# Fitting a nanobody to a transglycosylase SLT domain

The target was a transglycosylase SLT domain-containing protein from Gammaproteobacteria, possibly just one domain of it. The site combined a largely hydrophobic helical surface with neighboring loops and several polar side chains.

Target sequence: VDAVLPQLKPLFEKYAEEIDWRLLAAIAYQESHWDAQATSPTGVRGMMMLTKNTAQSLGITDRTDAEQSISGGVRYLQDMMSKVSRRPS

Starting nanobody: QVQLVESGGGLVQPGGSLRLSCAASGFTFSDYYMYWVRQAPGKGPEWLSHMSSDGSSAKYTDSVKGRFTISRDNAKNTLYLQMNSLKPDDTAVYYCVALKNGGLEFLYWGQGTQVTVSS

Here is the predicted structure of the unmutated complex.
């Protein structure tokens, strides 16, 4: 989180909504090292390392577009949190 | 079936201490980066701290640095948060979060434990 590049911080802040952008940046670093072109052996891709199926379900057309990937990752996290929380914010 | 179960929350006076635990099962705990995240009433999730999979590196947000200590015991599959000098602003539901490389489907979120700091 402390090593977030200055040009990436605005992207995380832009799409974070109510989620702390530092959490997003830490997740993205662990997933892709902030490489929008990252691809794993199992076929997850992009800044937030989404599967093709997850990206399609979120309406994302290009997993390697940093803005789309970050936006989709936020949507995924929000969906996940809503399933474990009884009291949305 | 992955589970993360937080415990140790409760009501505490300002200046008091609590130790939160997060018991993990259903995955190889020692492969995962672990995070503490809290959500105060009416606010979004806030990152507090995280720790590397072997426990060798820990990071903290400024507002808790010096008061909170993250630790893990990989032999017991458990993550901890020692919280000292608690303030009313620390009132929130505290969640543990686990993440391994390989995509967001390897991100798991606990059910949370309530911490209330009030006199």

All structures and outcomes here came from calculation, and none from experiment. Residues are numbered sequentially along each chain, without an antibody numbering scheme. Each step made one or more replacements in the parent sequence, the best design up to that point, and was judged against it.

## Around the target's Gln30 and Glu31

Let's begin in CDR3 with L99Y. The binder's Leu99 lay against Ile27, Gln30 and Glu31 on a target helix. Predicted binding was reduced, and the model could not place the nanobody with confidence. A long, rigid tyrosine may have been too much for the space that leucine filled.

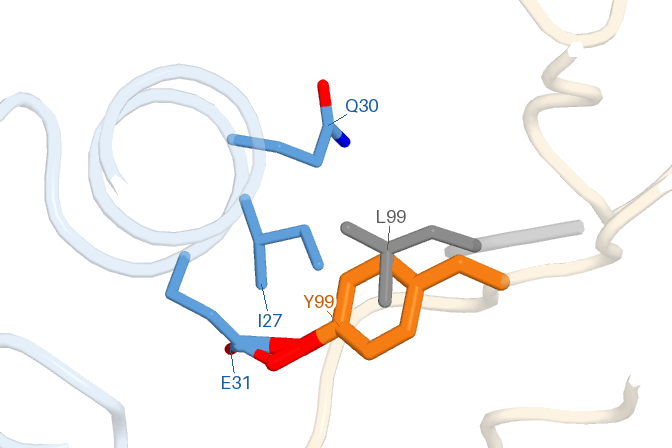
L99Y is shown with the old side chain in gray, the new one in orange and the target's Ile27, Gln30 and Glu31 in blue. Dashes in these pictures mark polar contacts in a single prediction; the description keeps to bonds found in a majority of the models.

A little further along the loop came G103R, at a glycine whose backbone hydrogen-bonded to the target's Glu31. The calculation disfavored it, and again no reliable binding geometry emerged. You might expect arginine to pair with that glutamate, but its bulk probably hindered the backbone's close approach.

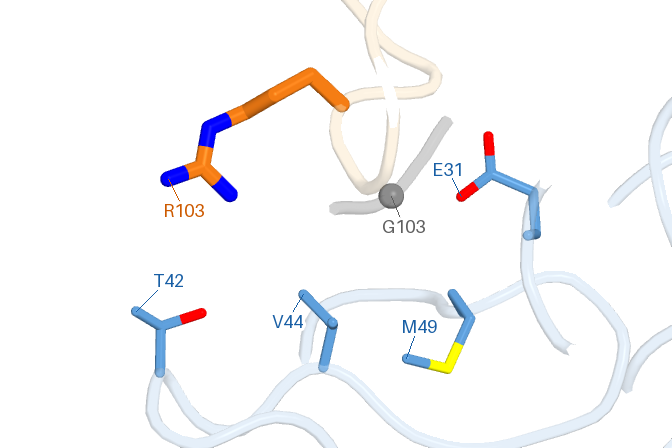
G103R is shown with the target's Glu31, Thr42, Val44 and Met49.

Now to CDR1, where Y33S replaced a tyrosine resting on the target's Gln30. Predicted affinity was higher, and Ser33 was carried forward. The serine hydrogen-bonded to Gln30, as did the binder's Tyr35 and the backbone of Leu99, while Glu105 in CDR3 gained a hydrogen bond to the target's Thr51. Removing the large ring seems to have let the surrounding residues settle onto the target.

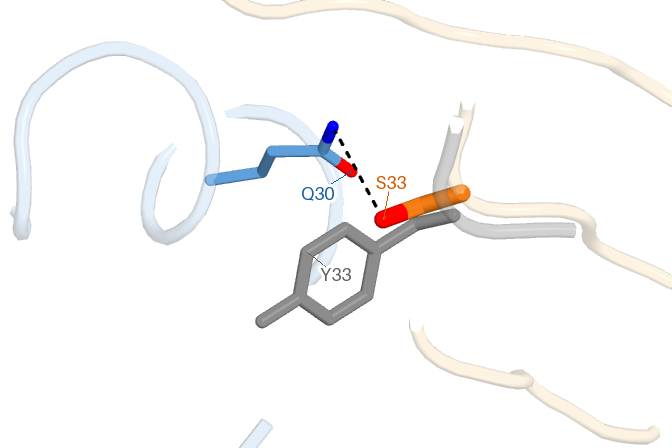
Y33S is shown beside the target's Gln30.

## CDR3 and its neighbors in CDR1

The next step combined S33T/L99H/L104Y. Ser33 and Leu99 both engaged Gln30, as we just saw. Leu104, in CDR3, nestled against the target's Met48, Leu50 and Tyr76 and made a backbone-to-backbone hydrogen bond with Met49. Predicted binding was sharply reduced, with no dependable model of the complex. Rings in place of two leucines may have crowded the interface, though we cannot single out any one replacement.

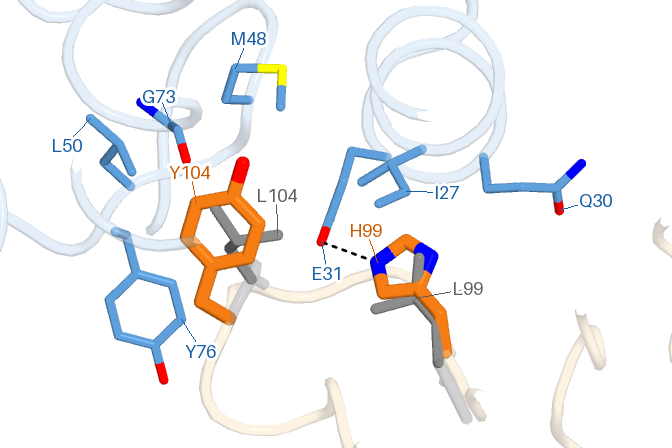
L104Y and L99H are shown with the target's Ile27, Gln30, Glu31, Met48, Leu50, Gly73 and Tyr76.

L99F/L104W/L107I changed the same two leucines and a third in CDR3, Leu107, which touched the target's Ile27, Leu77 and Met80. This set was strongly disfavored by the calculation, and the nanobody's placement was uncertain. All three positions remained hydrophobic, so shape probably mattered as well as greasiness.

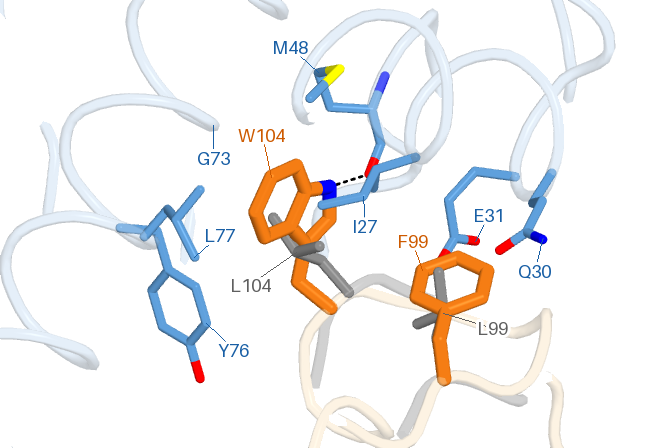
L104W and L99F are shown among the target's Ile27, Gln30, Glu31, Met48, Gly73, Tyr76 and Leu77.

Back in CDR1, Y35F removed the hydroxyl from the tyrosine that hydrogen-bonded to the target's Gln30. Predicted binding was essentially unchanged, so the parent sequence stayed. Phe35 leaned on the target's Ala26 and Ile27, while the binder's Leu99 and Asn101 also lost their hydrogen bonds to Gln30. The new nonpolar contact apparently made up for the polar ones.

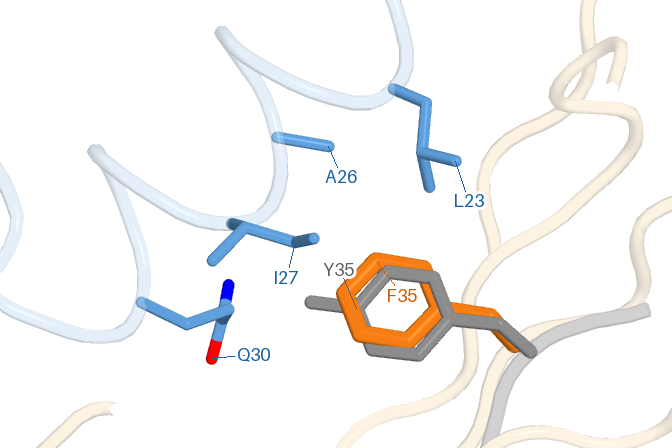
Y35F is shown with the target's Leu23, Ala26, Ile27 and Gln30.

What about L104A, which trimmed the leucine sitting against the target's Met48, Leu50 and Tyr76? Predicted affinity was much lower, and the calculation found no convincing way to dock the binder. This step isolated position 104, and it suggested that the leucine was an anchor whose space a methyl group could not fill.

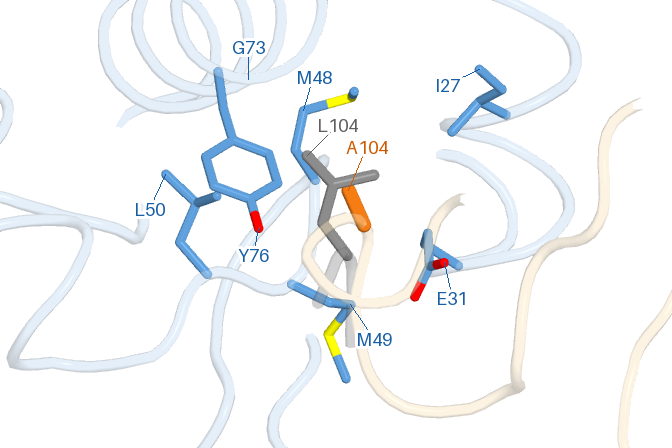
L104A is shown with the target's Ile27, Glu31, Met48, Met49, Leu50, Gly73 and Tyr76.

Then came Y35F/N101P/G103S. Tyr35 and the CDR3 residue Asn101 hydrogen-bonded to the target's Gln30, and the backbone of Gly103 to Glu31. Predicted binding was greatly improved, and all three replacements entered the parent sequence.

Phe35 again met Ala26 and Ile27, and Pro101 rested on Gln30, although Leu99 lost its backbone hydrogen bond there. Ser103 kept the backbone bond to Glu31 and touched the target's Val44, and the backbones of Gly102 and Leu104 now bonded to Glu31 too. Proline restricts backbone rotation, so it may have helped shape the loop around that glutamate. Since Y35F alone had been neutral, the CDR3 changes probably contributed, but their shares could not be separated.

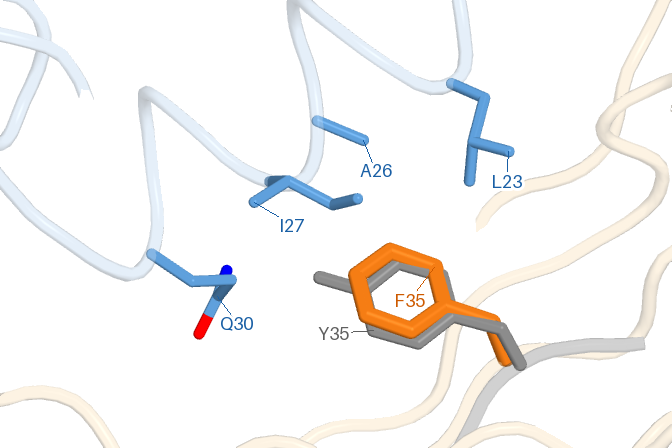
Y35F, one of this step's replacements, is shown with the target's Leu23, Ala26, Ile27 and Gln30.

## The helical surface and the binder's periphery

F35L exchanged the ring lying on the target's Ala26 and Ile27 for a branched aliphatic side chain. The result was lower predicted affinity. Leu35 only grazed Leu23 and Ala26, and the binder's Leu104 lost its backbone bond to Glu31. Leucine seemed too short to cover this patch of helix.

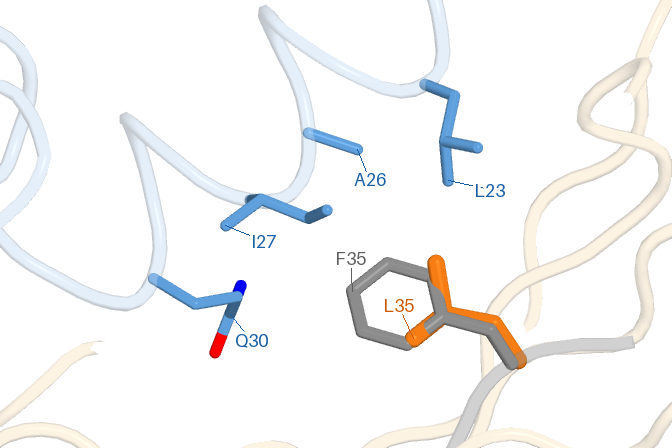
F35L is shown with the target's Leu23, Ala26, Ile27 and Gln30.

Over in CDR2, A58T changed an alanine with no persistent contact to the target. The calculation neither favored nor disfavored it, and Ala58 was retained. Threonine made no lasting contact either, as you would expect of a position outside the interface.

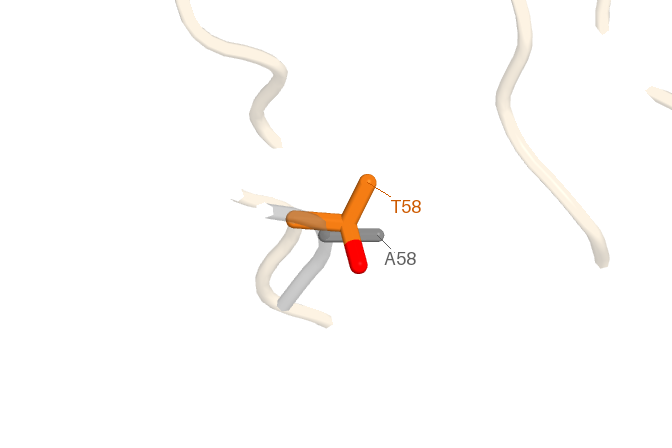
A58T is shown alone, with no target residue near enough to draw.

L107W put the largest aromatic side chain where leucine met the target's Ile27, Leu77 and Met80. Predicted binding was heavily reduced, and no trustworthy arrangement of the two proteins was found. The space between those helical residues was probably too tight for an indole.

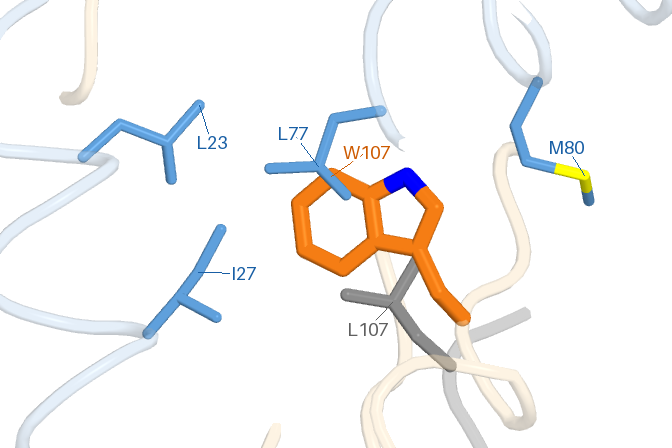
L107W is shown with the target's Leu23, Ile27, Leu77 and Met80.

## The Gln30 helix and the adjoining hydrophobic patch

We return to CDR1 for S33V, at the serine that hydrogen-bonded to the target's Gln30. The calculation favored it, and Val33 joined the parent sequence. Valine sat against Gln30, and the binder's Phe35 now reached the target's Leu23 as well. Taking tyrosine, serine and valine together, compact size appeared to matter more here than a hydrogen bond.

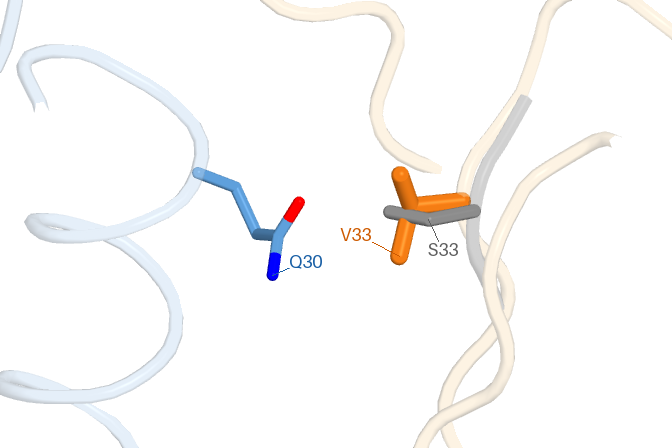
S33V is shown beside the target's Gln30.

P101L replaced the CDR3 proline that lay on the same Gln30. Predicted affinity came out far lower. Yet leucine still touched Gln30, and the framework's Pro45 even picked up a contact with the target's Glu18. The contacts did not explain the loss, which may have reflected a less constrained loop.

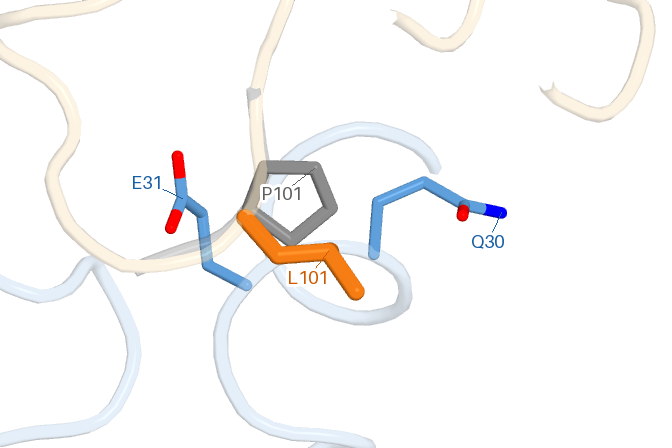
P101L is shown with the target's Gln30 and Glu31.

F35W enlarged the ring covering the target's Leu23, Ala26 and Ile27. Here predicted binding was reduced. Trp35 kept those contacts and extended to Gln30, but the binder's Leu99 lost its own contact with that glutamine. The bigger ring may simply have displaced a useful neighbor.

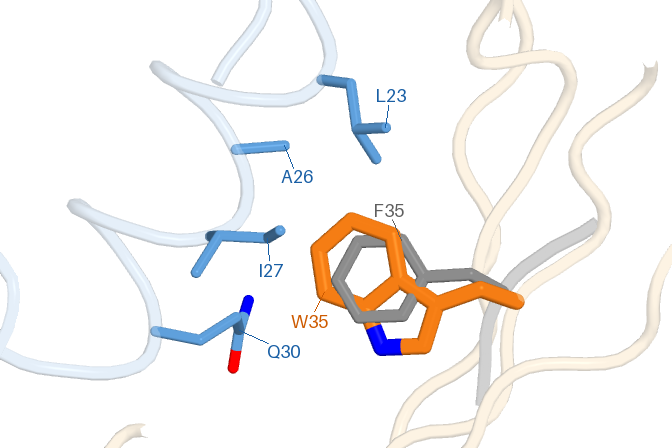
F35W is shown with the target's Leu23, Ala26, Ile27 and Gln30.

P101A/L104Y/L107F altered three CDR3 positions. Pro101 touched the target's Gln30, Leu104 sat among Met48, Leu50, Gly73 and Tyr76, and Leu107 bridged Ile27, Leu77 and Met80. The calculation strongly disfavored the combination.

Ala101 made no stable contact, and Phe107 no longer reached Ile27. Tyr104 added contacts, including a hydrogen bond to the backbone of Gly73, but gave up the backbone bond with Met49. The binder's Val37 also left the target's Leu23, and Ser103 left Val44. The interface seemed to have shifted as a whole, and the blame could not be assigned to one replacement.

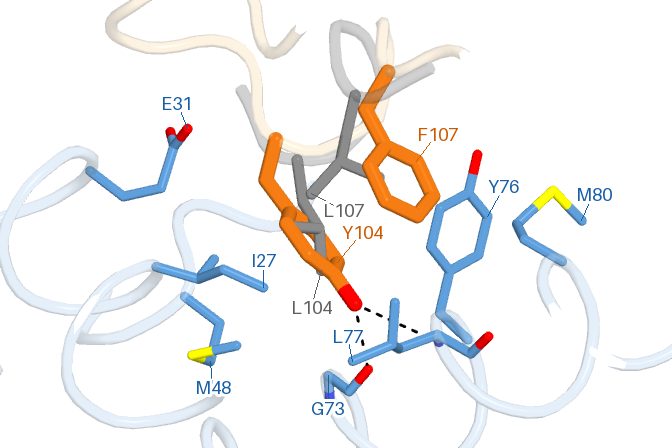
L104Y and L107F are shown with the target's Ile27, Glu31, Met48, Gly73, Tyr76, Leu77 and Met80.

L107V shortened that leucine between the target's Ile27, Leu77 and Met80. Predicted affinity was lower. Valine merely brushed Glu31, Leu77 and Met80. The binder's Leu104 gained a contact with Leu77 but lost its backbone bond to Glu31, and Leu99 lost touch with Glu31 too. With tryptophan apparently too large and valine too short, leucine looked well matched to this space.

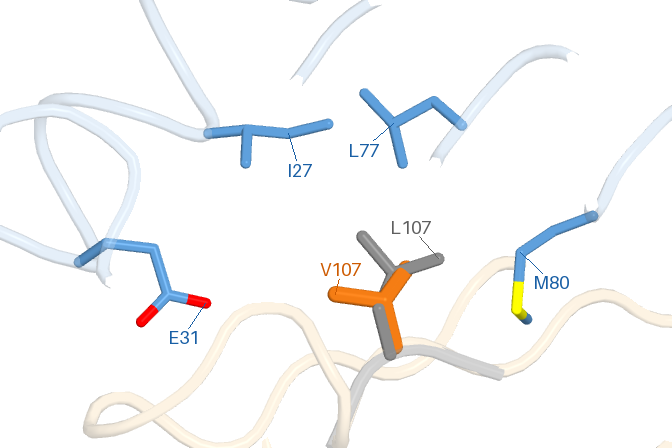
L107V is shown with the target's Ile27, Glu31, Leu77 and Met80.

## What this target asked of a binder

The best design overall carried Y33V/Y35F/N101P/G103S. Its interface was modelled with confidence, and its predicted binding was greatly improved over the starting nanobody.

Final sequence: QVQLVESGGGLVQPGGSLRLSCAASGFTFSDYVMFWVRQAPGKGPEWLSHMSSDGSSAKYTDSVKGRFTISRDNAKNTLYLQMNSLKPDDTAVYYCVALKPGSLEFLYWGQGTQVTVSS

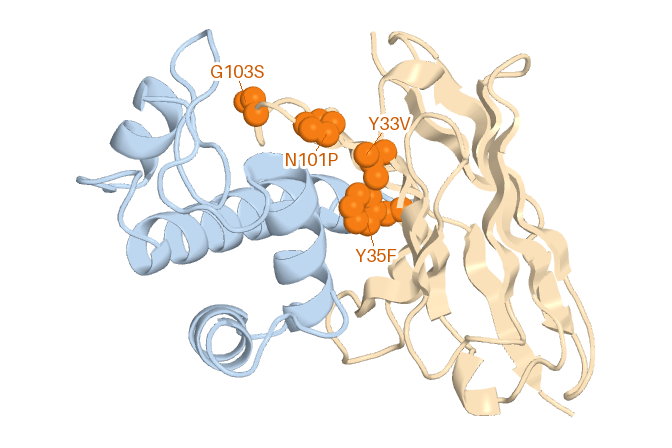
The final complex is shown with the target in pale blue, the binder in pale orange and the side chains that differ from the start as orange spheres.

So what should we take away? The predictions favored leucines at binder positions 99, 104 and 107, fitted against the target's Ile27, Met48, Leu50, Tyr76, Leu77 and Met80. In CDR1, they favored a compact valine at 33 against Gln30 and a six-membered aromatic ring at 35, where phenylalanine covered Leu23, Ala26 and Ile27. In CDR3, they favored proline at 101 and a small residue at 103, with the backbone of residues 102 to 104 hydrogen-bonding to Glu31.

Other contacts supported the model but were never varied. The binder's Glu105 hydrogen-bonded to the target's Thr51 and Thr54. In the framework, Val37 and Trp47 covered the target's Leu23, and Trp109 met Met81 and Val84. The backbones of Pro45 and Trp47 bonded to the target's Asp20, while Thr61 and Glu46 engaged Arg22, although Glu46 also lay near the like-charged Asp20.

The calculations argued against putting aromatic rings in place of the three leucines, shortening 104 or 107, placing arginine at 103 or leucine at 101, and using leucine or tryptophan at 35. Above all, they favored side chains that filled the available space while leaving the CDR3 backbone close to Glu31.